# Shaping a nanobody for L-rhamnose mutarotase

How does a binder grip a surface made of strands and proline-rich loops? This site on L-rhamnose mutarotase from Sphingomonas mixes nonpolar side chains with backbone groups and a few charges. A nanobody has to cover the greasy parts while giving any polar group it buries a substitute for water.

Target sequence: MTRALFALDLDNDPELIAAYEARHAPGSVWPEIVHDIRQRGYREMEIWRVANRLVMLAEIVPEGLTPSAPELQPIIDQWESEMDAYQRPIASGSPKWLPMTRIFALDEQPAA

Starting nanobody: EVQLVESGGGLVQAGGSLRLSCVASGITLDEFLNAWYRQPPGNERDWVATILLDEPKSADSVKGRFTVSRDNAKNTLYLQMNSLEPEDTATYYCWDAFYDIWGQGTLVTVSS

Predicted complex (target, then binder):
């Protein structure tokens, strides 16, 4: 299993933040989007928020990820287009969700 | 702007060799998982080779002939293709797993 973290900001507007969270409540995410996430190789996925900052924690199967099926791309594009209303990319000219760098791991430290 | 750009394709005789390059700009290749896919004329896009962390894997049809590698200092993914066969004729695409993005492709034609 590989753990990966990603960051993304929301527009800092309480109503938009609440609406974004509602779009991700149980049963609210479109079934085709959930299917795509799973078929790509994500075993677990959680989105956490503090203020307008999101962190996505993902666990990826040992085989790694595969591309989205081409027949799913139109509905993926539509979902992402709707999410644009809420999201404020951290860096211009980059994908929305930015992979995070792990800078500290306790298990990598010498025994004390 | 985030993009992947493949190069190094062309016409080559059977038994020959080519080295494809895929240069990323606007992102650093994620050092997690990158892959090569190919689309033969009139067919679907097929997996060719993947480098996961630093471990290469390849499809059975190209095993022992094609080698994927990554040079992080140059932000480049490579595919070394040896002992080329006419069945290797295809447009070759580079793929980055975290961003789920593709290059525009580079055509490889293997003549008998």
């Amino acid at each position: 299993m590989t753990r990966a973290l990603f960051a993304l900001d929301l527009d800092n507007d309480p109503e938009l933040i609440a609406a974004y969270e509602a779009r991700h409540a149980p049963g609210s995410v479109w079934p085709e989007i959930v299917h795509d996430i799973r078929q790509r190789g994500y075993r677990e996925m959680e989105i956490w928020r503090v203020a307008n900052r999101l962190v996505m924690l993902a666990e990826i199967v040992p085989e790694g990820l595969t591309p989205s099926a081409p027949e799913l791309q139109p509905i993926i594009d539509q979902w992402e287009s709707e999410m644009d209303a809420y999201q404020r990319p951290i860096a211009s000219g980059s994908p929305k969700w930015l992979p995070m760098t792990r800078i500290f791991a306790l298990d990598e430290q010498p025994a004390a | 702007e985030v993009q992947l750009v493949e190069s190094g394709g062309g016409l080559v005789q059977a038994g020959g060799s080519l080295r494809l390059s895929c240069v990323a700009s606007g992102i650093t290749l994620d050092e997690f998982l990158n892959a090569w896919y190919r689309q033969p004329p009139g067919n679907e896009r097929d997996w060719v080779a993947t480098i996961l962390l630093d471990e290469p894997k390849s499809a059975d049809s190209v095993k022992g002939r094609f080698t994927v590698s990554r040079d992080n200092a140059k932000n480049t993914l490579y595919l070394q293709m040896n002992s080329l066969e006419p069945e290797d004729t295809a447009t070759y695409y580079c793929w980055d797993a975290f961003y789920d993005i593709w290059g525009q492709g580079t055509l490889v034609t293997v003549s008998s």

All structures and outcomes here are computed predictions, and none has been checked in the lab. Residues are numbered sequentially along each chain, not by an antibody convention.

At the start, the nanobody's CDR1 loop places Phe32 against target Thr2, Ile60 and Leu65. Its CDR3 loop sets Phe98 on target Ala4, Phe6, Leu65 and Pro99, and pairs Asp100 with target Arg40. Each mutant is built from the current lead, initially this design, and compared with it. Mutations are always in the nanobody and carry forward only when a mutant takes the lead.

1. Leu33 to Gln in CDR1 and Phe98 to Val in CDR3 raise predicted affinity, giving a new lead. Gln33 still touches target Gly64 and adds a hydrogen bond to the Leu65 backbone. The smaller Val98 rests on target Pro95 and Pro99, while binder Phe32 takes over target Ala4 and Phe6. The new bond, the repacking or both may help.

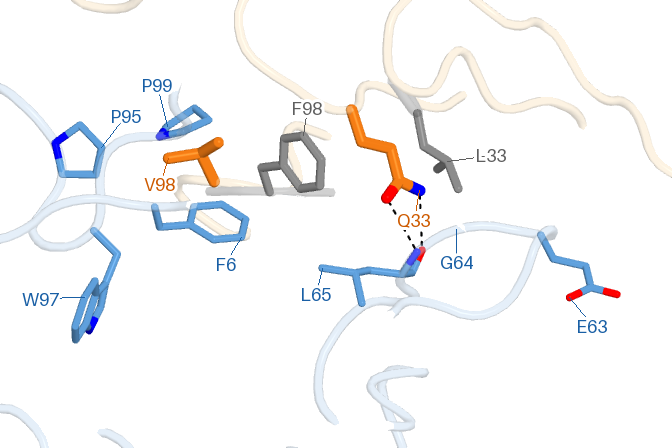
Phe98 to Val and Leu33 to Gln near target Phe6, Leu65 and Pro99, with old side chains gray, new ones orange and target residues blue. The close-ups each come from a single predicted structure, whose polar contacts are dashed; a bond that most other predictions lack is treated as absent in the text.

2. With Phe32 to Leu, Ala97 to Leu and Tyr99 to Ser, predicted affinity falls. Leu32 no longer reaches target Ile60, Leu65 or Pro99. In CDR3, Leu97 loses a backbone hydrogen bond to target Arg40, and Ser99 only grazes target Pro95. Removing two aromatic rings probably leaves too much surface uncovered.

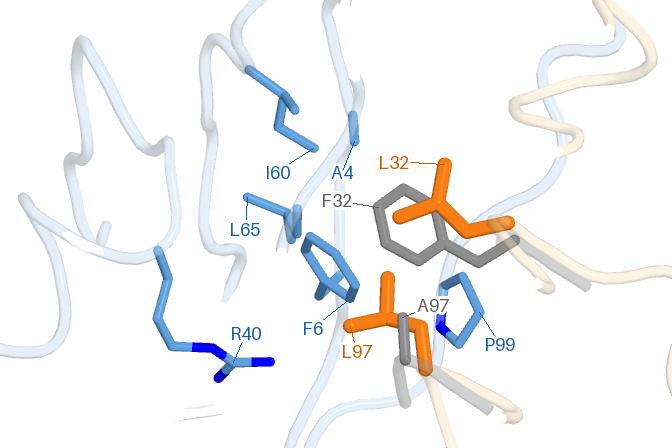
Phe32 to Leu and Ala97 to Leu near target Phe6, Arg40 and Leu65.

3. Thr50 to His and Leu52 to Tyr, both in CDR2, leave predicted affinity about level. His50, like threonine, just brushes target Glu63. Tyr52 hydrogen-bonds to target Thr2 and reaches Glu63 and Gly64, but packing lost elsewhere, on target Phe6 and Pro95, may cancel the gain.

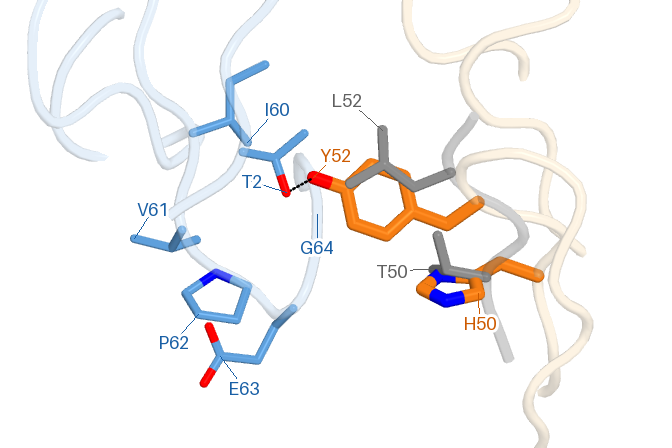
Leu52 to Tyr and Thr50 to His near target Thr2, Glu63 and Gly64.

4. Phe32 to Ser and Asp100 to Leu make predicted affinity fall steeply. Serine gives up all the ring's nonpolar contacts, Leu100 cannot keep aspartate's hydrogen bond to target Ser68, and the nanobody shifts position. The missing ring is the likelier cause, though the two are not tested apart.

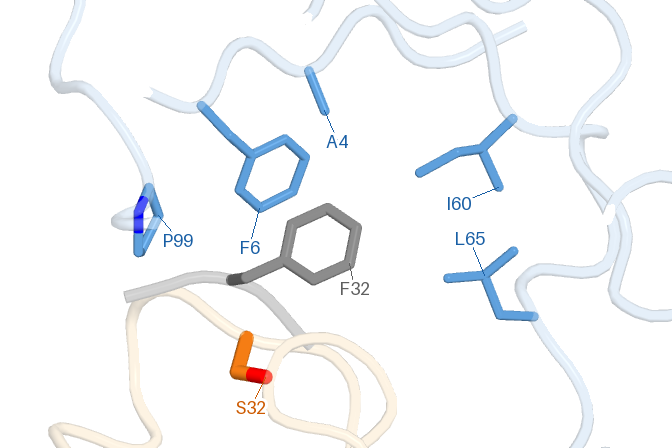
Phe32 to Ser near target Ala4, Phe6, Ile60, Leu65 and Pro99.

5. Leu53 to Pro and Lys57 to Val in CDR2 join Val98 to Glu, and predicted affinity falls. Positions 53 and 57 let go of target Thr2 and Pro62, respectively, and the binder moves. Glu98 keeps target Pro99 but loses Pro95; a carboxylate is plausibly a poor neighbor for these nonpolar rings.

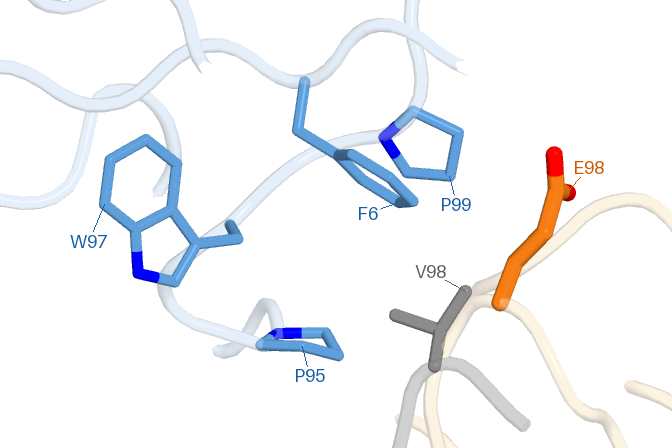
Val98 to Glu near target Pro95 and Pro99.

6. After Gly26 to Tyr in CDR1 and Leu53 to His, predicted affinity hardly moves. Tyr26 only skims the target, as glycine does. His53 adds a hydrogen bond to target Thr2, but the nanobody resettles and its Phe32 leaves target Ala4 and Phe6, perhaps an even trade.

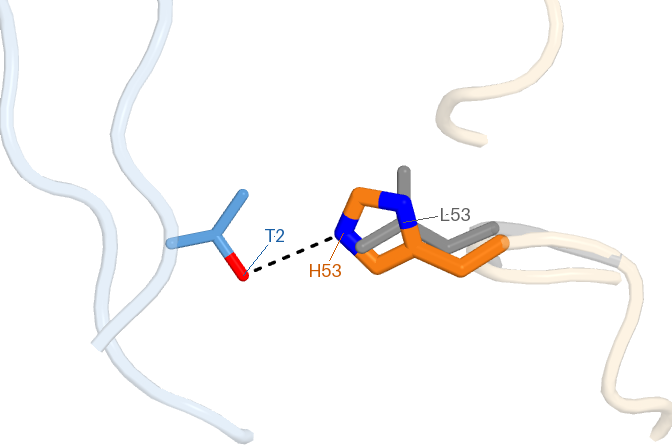
Leu53 to His beside target Thr2, with the old binder laid onto the new pose.

7. Leu53 to Phe comes with Ala97 to Tyr. Predicted affinity rises, and this becomes the current lead. Phe53 extends from target Thr2 to Ala4. Tyr97 trades alanine's backbone bond to target Arg40 for packing against Phe6, Arg40 and Leu65, plus a hydrogen bond to target Tyr42. A ring with a polar tip seems well matched to this mixed patch.

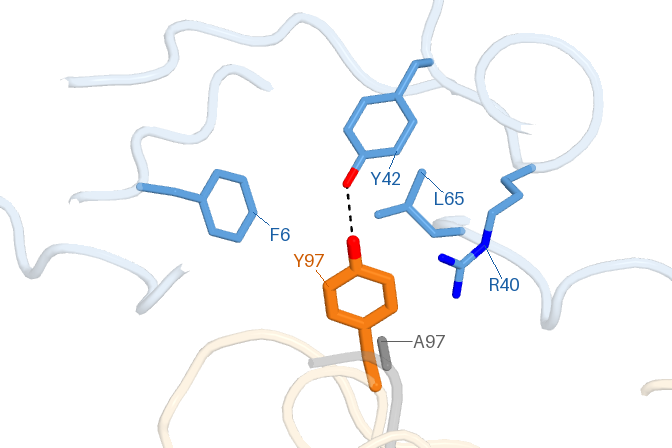
Ala97 to Tyr near target Phe6, Arg40, Tyr42 and Leu65.

8. Leu29 to Ile, Asp30 to Asn and Phe53 to Gln leave predicted affinity essentially unchanged. The two CDR1 positions have little or no target contact before or after. Gln53 replaces the ring's packing with a hydrogen bond to the backbone of target Arg3, apparently a fair exchange.

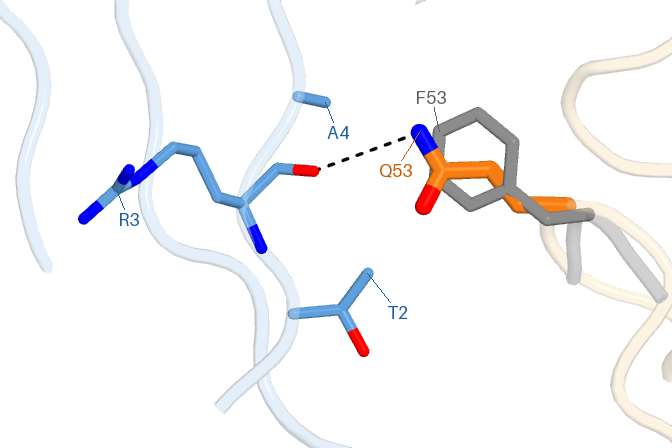
Phe53 to Gln near target Thr2, Arg3 and Ala4.

9. With Asp30 to Ser and Tyr99 to Phe, predicted affinity holds steady. Ser30 loses only a glancing contact with target Pro99. Phe99 lies against target Pro95 as tyrosine does, suggesting that the hydroxyl is dispensable here.

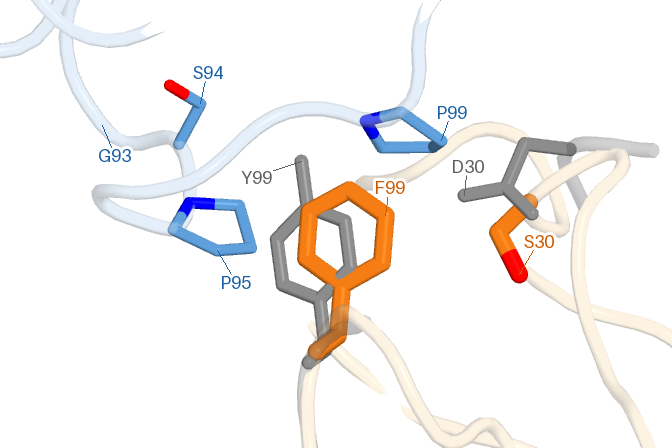
Tyr99 to Phe and Asp30 to Ser near target Pro95 and Pro99.

10. Phe32 to Leu and Tyr99 to Glu bring a large fall in predicted affinity. Leu32 retains only target Pro99, and binder Tyr97 loses its hold on target Arg40 and Tyr42. Glu99 still meets target Pro95, but brings a charge to a nonpolar contact. Both mutations could contribute.

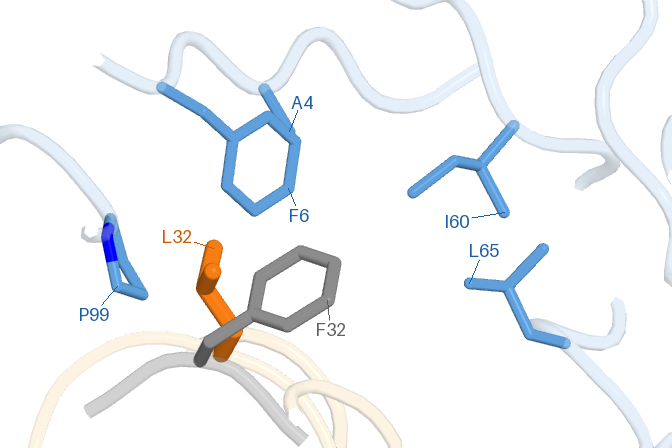
Phe32 to Leu near target Phe6, Ile60, Leu65 and Pro99.

11. For Thr28 to Asp, Phe53 to Gln and Asp100 to Asn, predicted affinity rises, and all three carry forward. Gln53 again swaps packing for a bond to the target Arg3 backbone. Binder Tyr97 now hydrogen-bonds to target Arg40 instead of lying against it and Phe6. Positions 28 and 100 have no stable contact before or after, so the contacts do not clearly explain the difference from mutant 8.

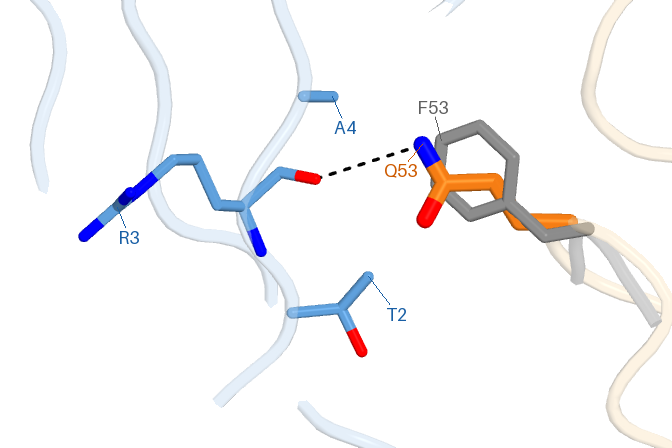
Phe53 to Gln beside target Thr2, Arg3 and Ala4.

12. Gln33 to Tyr, Tyr97 to Trp and Tyr99 to Gln send predicted affinity sharply down. No reliable bound structure emerges, so the new contacts are unknown. Bulkier rings at 33 and 97 may disrupt the lead's hydrogen bonds to target Leu65, Arg40 and Tyr42.

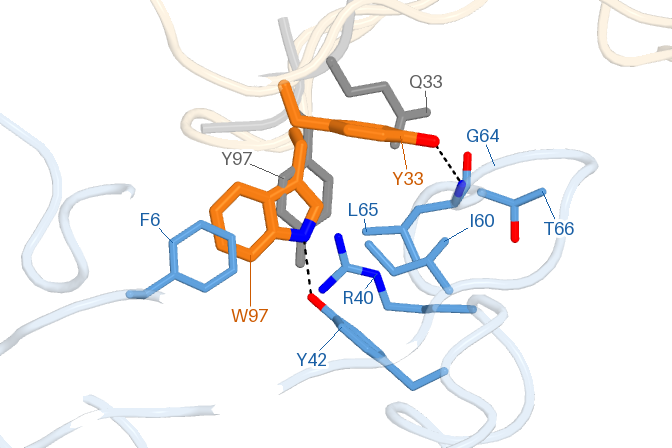
Tyr97 to Trp and Gln33 to Tyr near target Arg40, Tyr42 and Leu65.

13. With Gln33 to Asn and Val98 to Met, predicted affinity falls. The shorter amide keeps its bond to the target Leu65 backbone but loses touch with Gly64. Met98 meets the same prolines as valine, though its flexible chain may cost more to hold still.

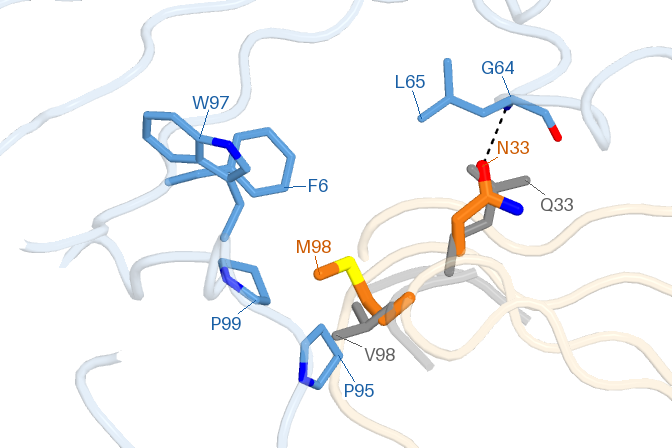
Val98 to Met and Gln33 to Asn near target Gly64, Leu65, Pro95 and Pro99.

14. Thr50 to Ile, Leu52 to Arg and Val98 to Gln lower predicted affinity greatly, and the binder cannot be placed with confidence. In the lead, Leu52 leans on target Thr2 and Val98 on target Pro95 and Pro99. Longer, polar replacements may fit those spots poorly.

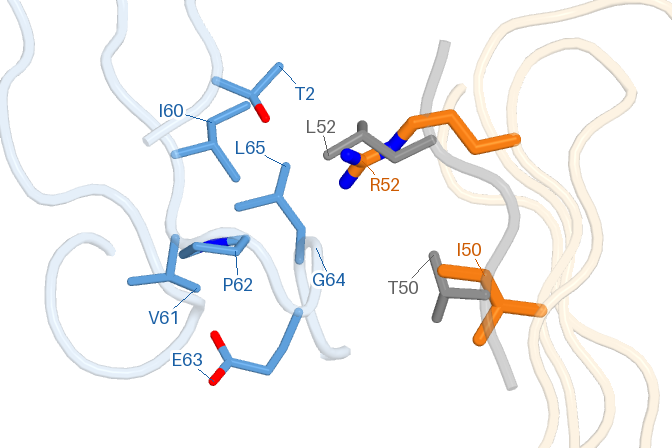
Leu52 to Arg and Thr50 to Ile near target Thr2, Ile60 and Glu63.

15. Phe32 to Tyr, Lys57 to Ser and Tyr97 to Arg come together, and predicted affinity falls far. The binding geometry is uncertain. A hydroxyl at 32 could be stranded among nonpolar residues, and Arg97 could be repelled by target Arg40, but both ideas are inferences.

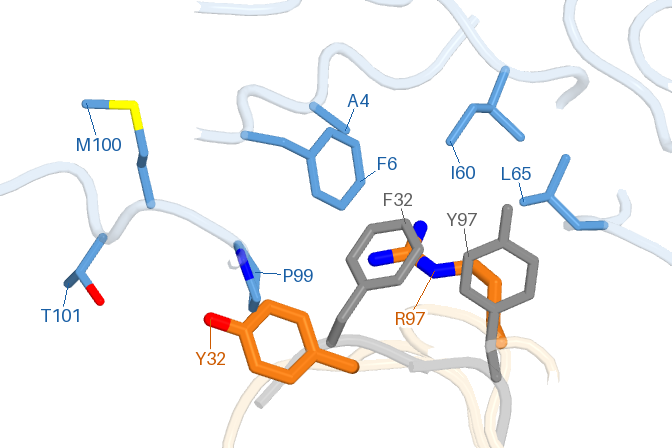
Phe32 to Tyr and Tyr97 to Arg near target Phe6, Ile60 and Leu65.

16. Glu31 to Ser, Gln33 to Phe and Lys57 to Trp cause a steep fall in predicted affinity, with no trustworthy complex to inspect. Phenylalanine's side chain cannot reproduce glutamine's hydrogen bond to target Leu65, and tryptophan might crowd target Pro62.

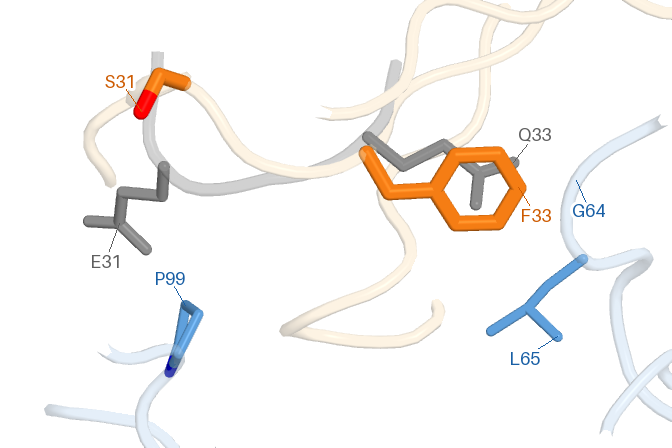
Gln33 to Phe and Glu31 to Ser near target Gly64, Leu65 and Pro99.

17. After Tyr97 to Arg and Val98 to Ile, predicted affinity falls. Arg97 stays against target Leu65 but loses tyrosine's bonds to Arg40 and Tyr42, as might be expected of a side chain that cannot accept hydrogen bonds. Ile98 keeps target Pro95 and loses Pro99.

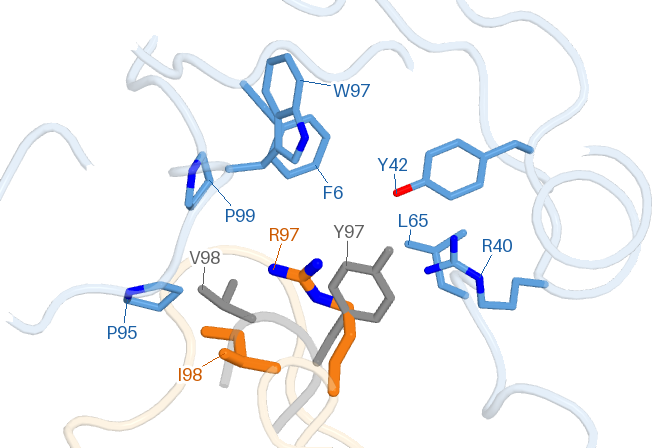
Tyr97 to Arg and Val98 to Ile near target Arg40, Tyr42, Pro95 and Pro99.

18. Leu29 to Ile, Asn34 to Lys and Lys57 to Ser raise predicted affinity and take the lead. Positions 29 and 34 remain out of steady contact, and Ser57 merely brushes target Pro62, where lysine packs. Elsewhere, binder Glu31 settles onto target Pro99 and binder Leu52 reaches target Ile60. The benefit may be indirect, and no single mutation can claim it.

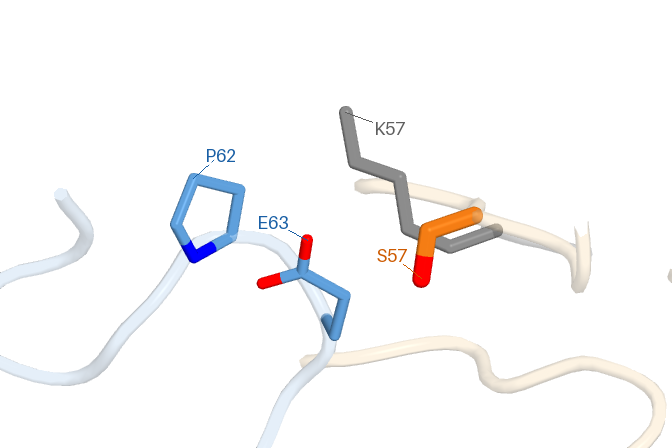
Lys57 to Ser near target Pro62 and Glu63.

The best design is mutant 18, which inherits the mutations of mutants 1, 7 and 11, with Gln superseding Phe at 53. Its predicted affinity is far above that of the starting nanobody, and its interface is modelled with confidence.

Final nanobody: EVQLVESGGGLVQAGGSLRLSCVASGIDIDEFQKAWYRQPPGNERDWVATILQDEPSSADSVKGRFTVSRDNAKNTLYLQMNSLEPEDTATYYCWDYVYNIWGQGTLVTVSS

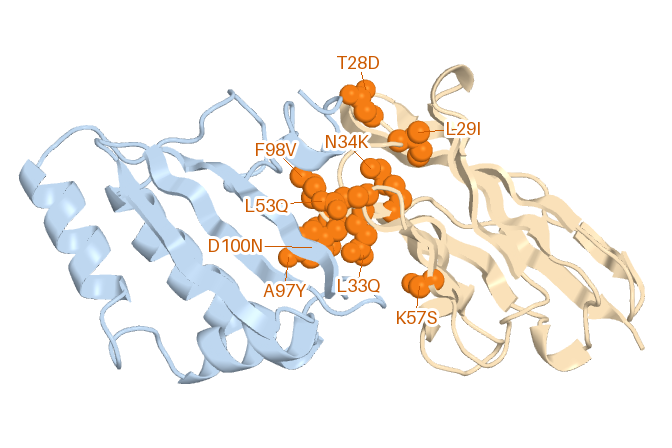
The whole final complex, with the target pale blue, the binder pale orange and side chains that differ from the start as orange spheres.

So what does this target want? The predictions favor a nonpolar center with Phe at binder position 32, spanning target Ala4, Phe6, Ile60, Leu65 and Pro99. Every mutant that replaces it fares worse, although each carries other mutations too. The target's prolines are covered by a compact Val at 98 and a ring at 99, either Tyr or Phe. Binder Tyr37, Trp95 and Trp102, never varied, lie against target Pro67.

Around that center, the predictions favor well-placed hydrogen bonds: Gln33 to the target Leu65 backbone, and Tyr97 to target Arg40 and Tyr42. Position 53 can either pack with Phe or bond with Gln, while Leu52 covers target Thr2 and Ile60. Judging from mutations made in combination, the choices to avoid are smaller or more polar residues at 32, aromatic rings at 33, Arg at 52 or 97, longer or polar side chains in place of Val98, and loss of the ring at 99.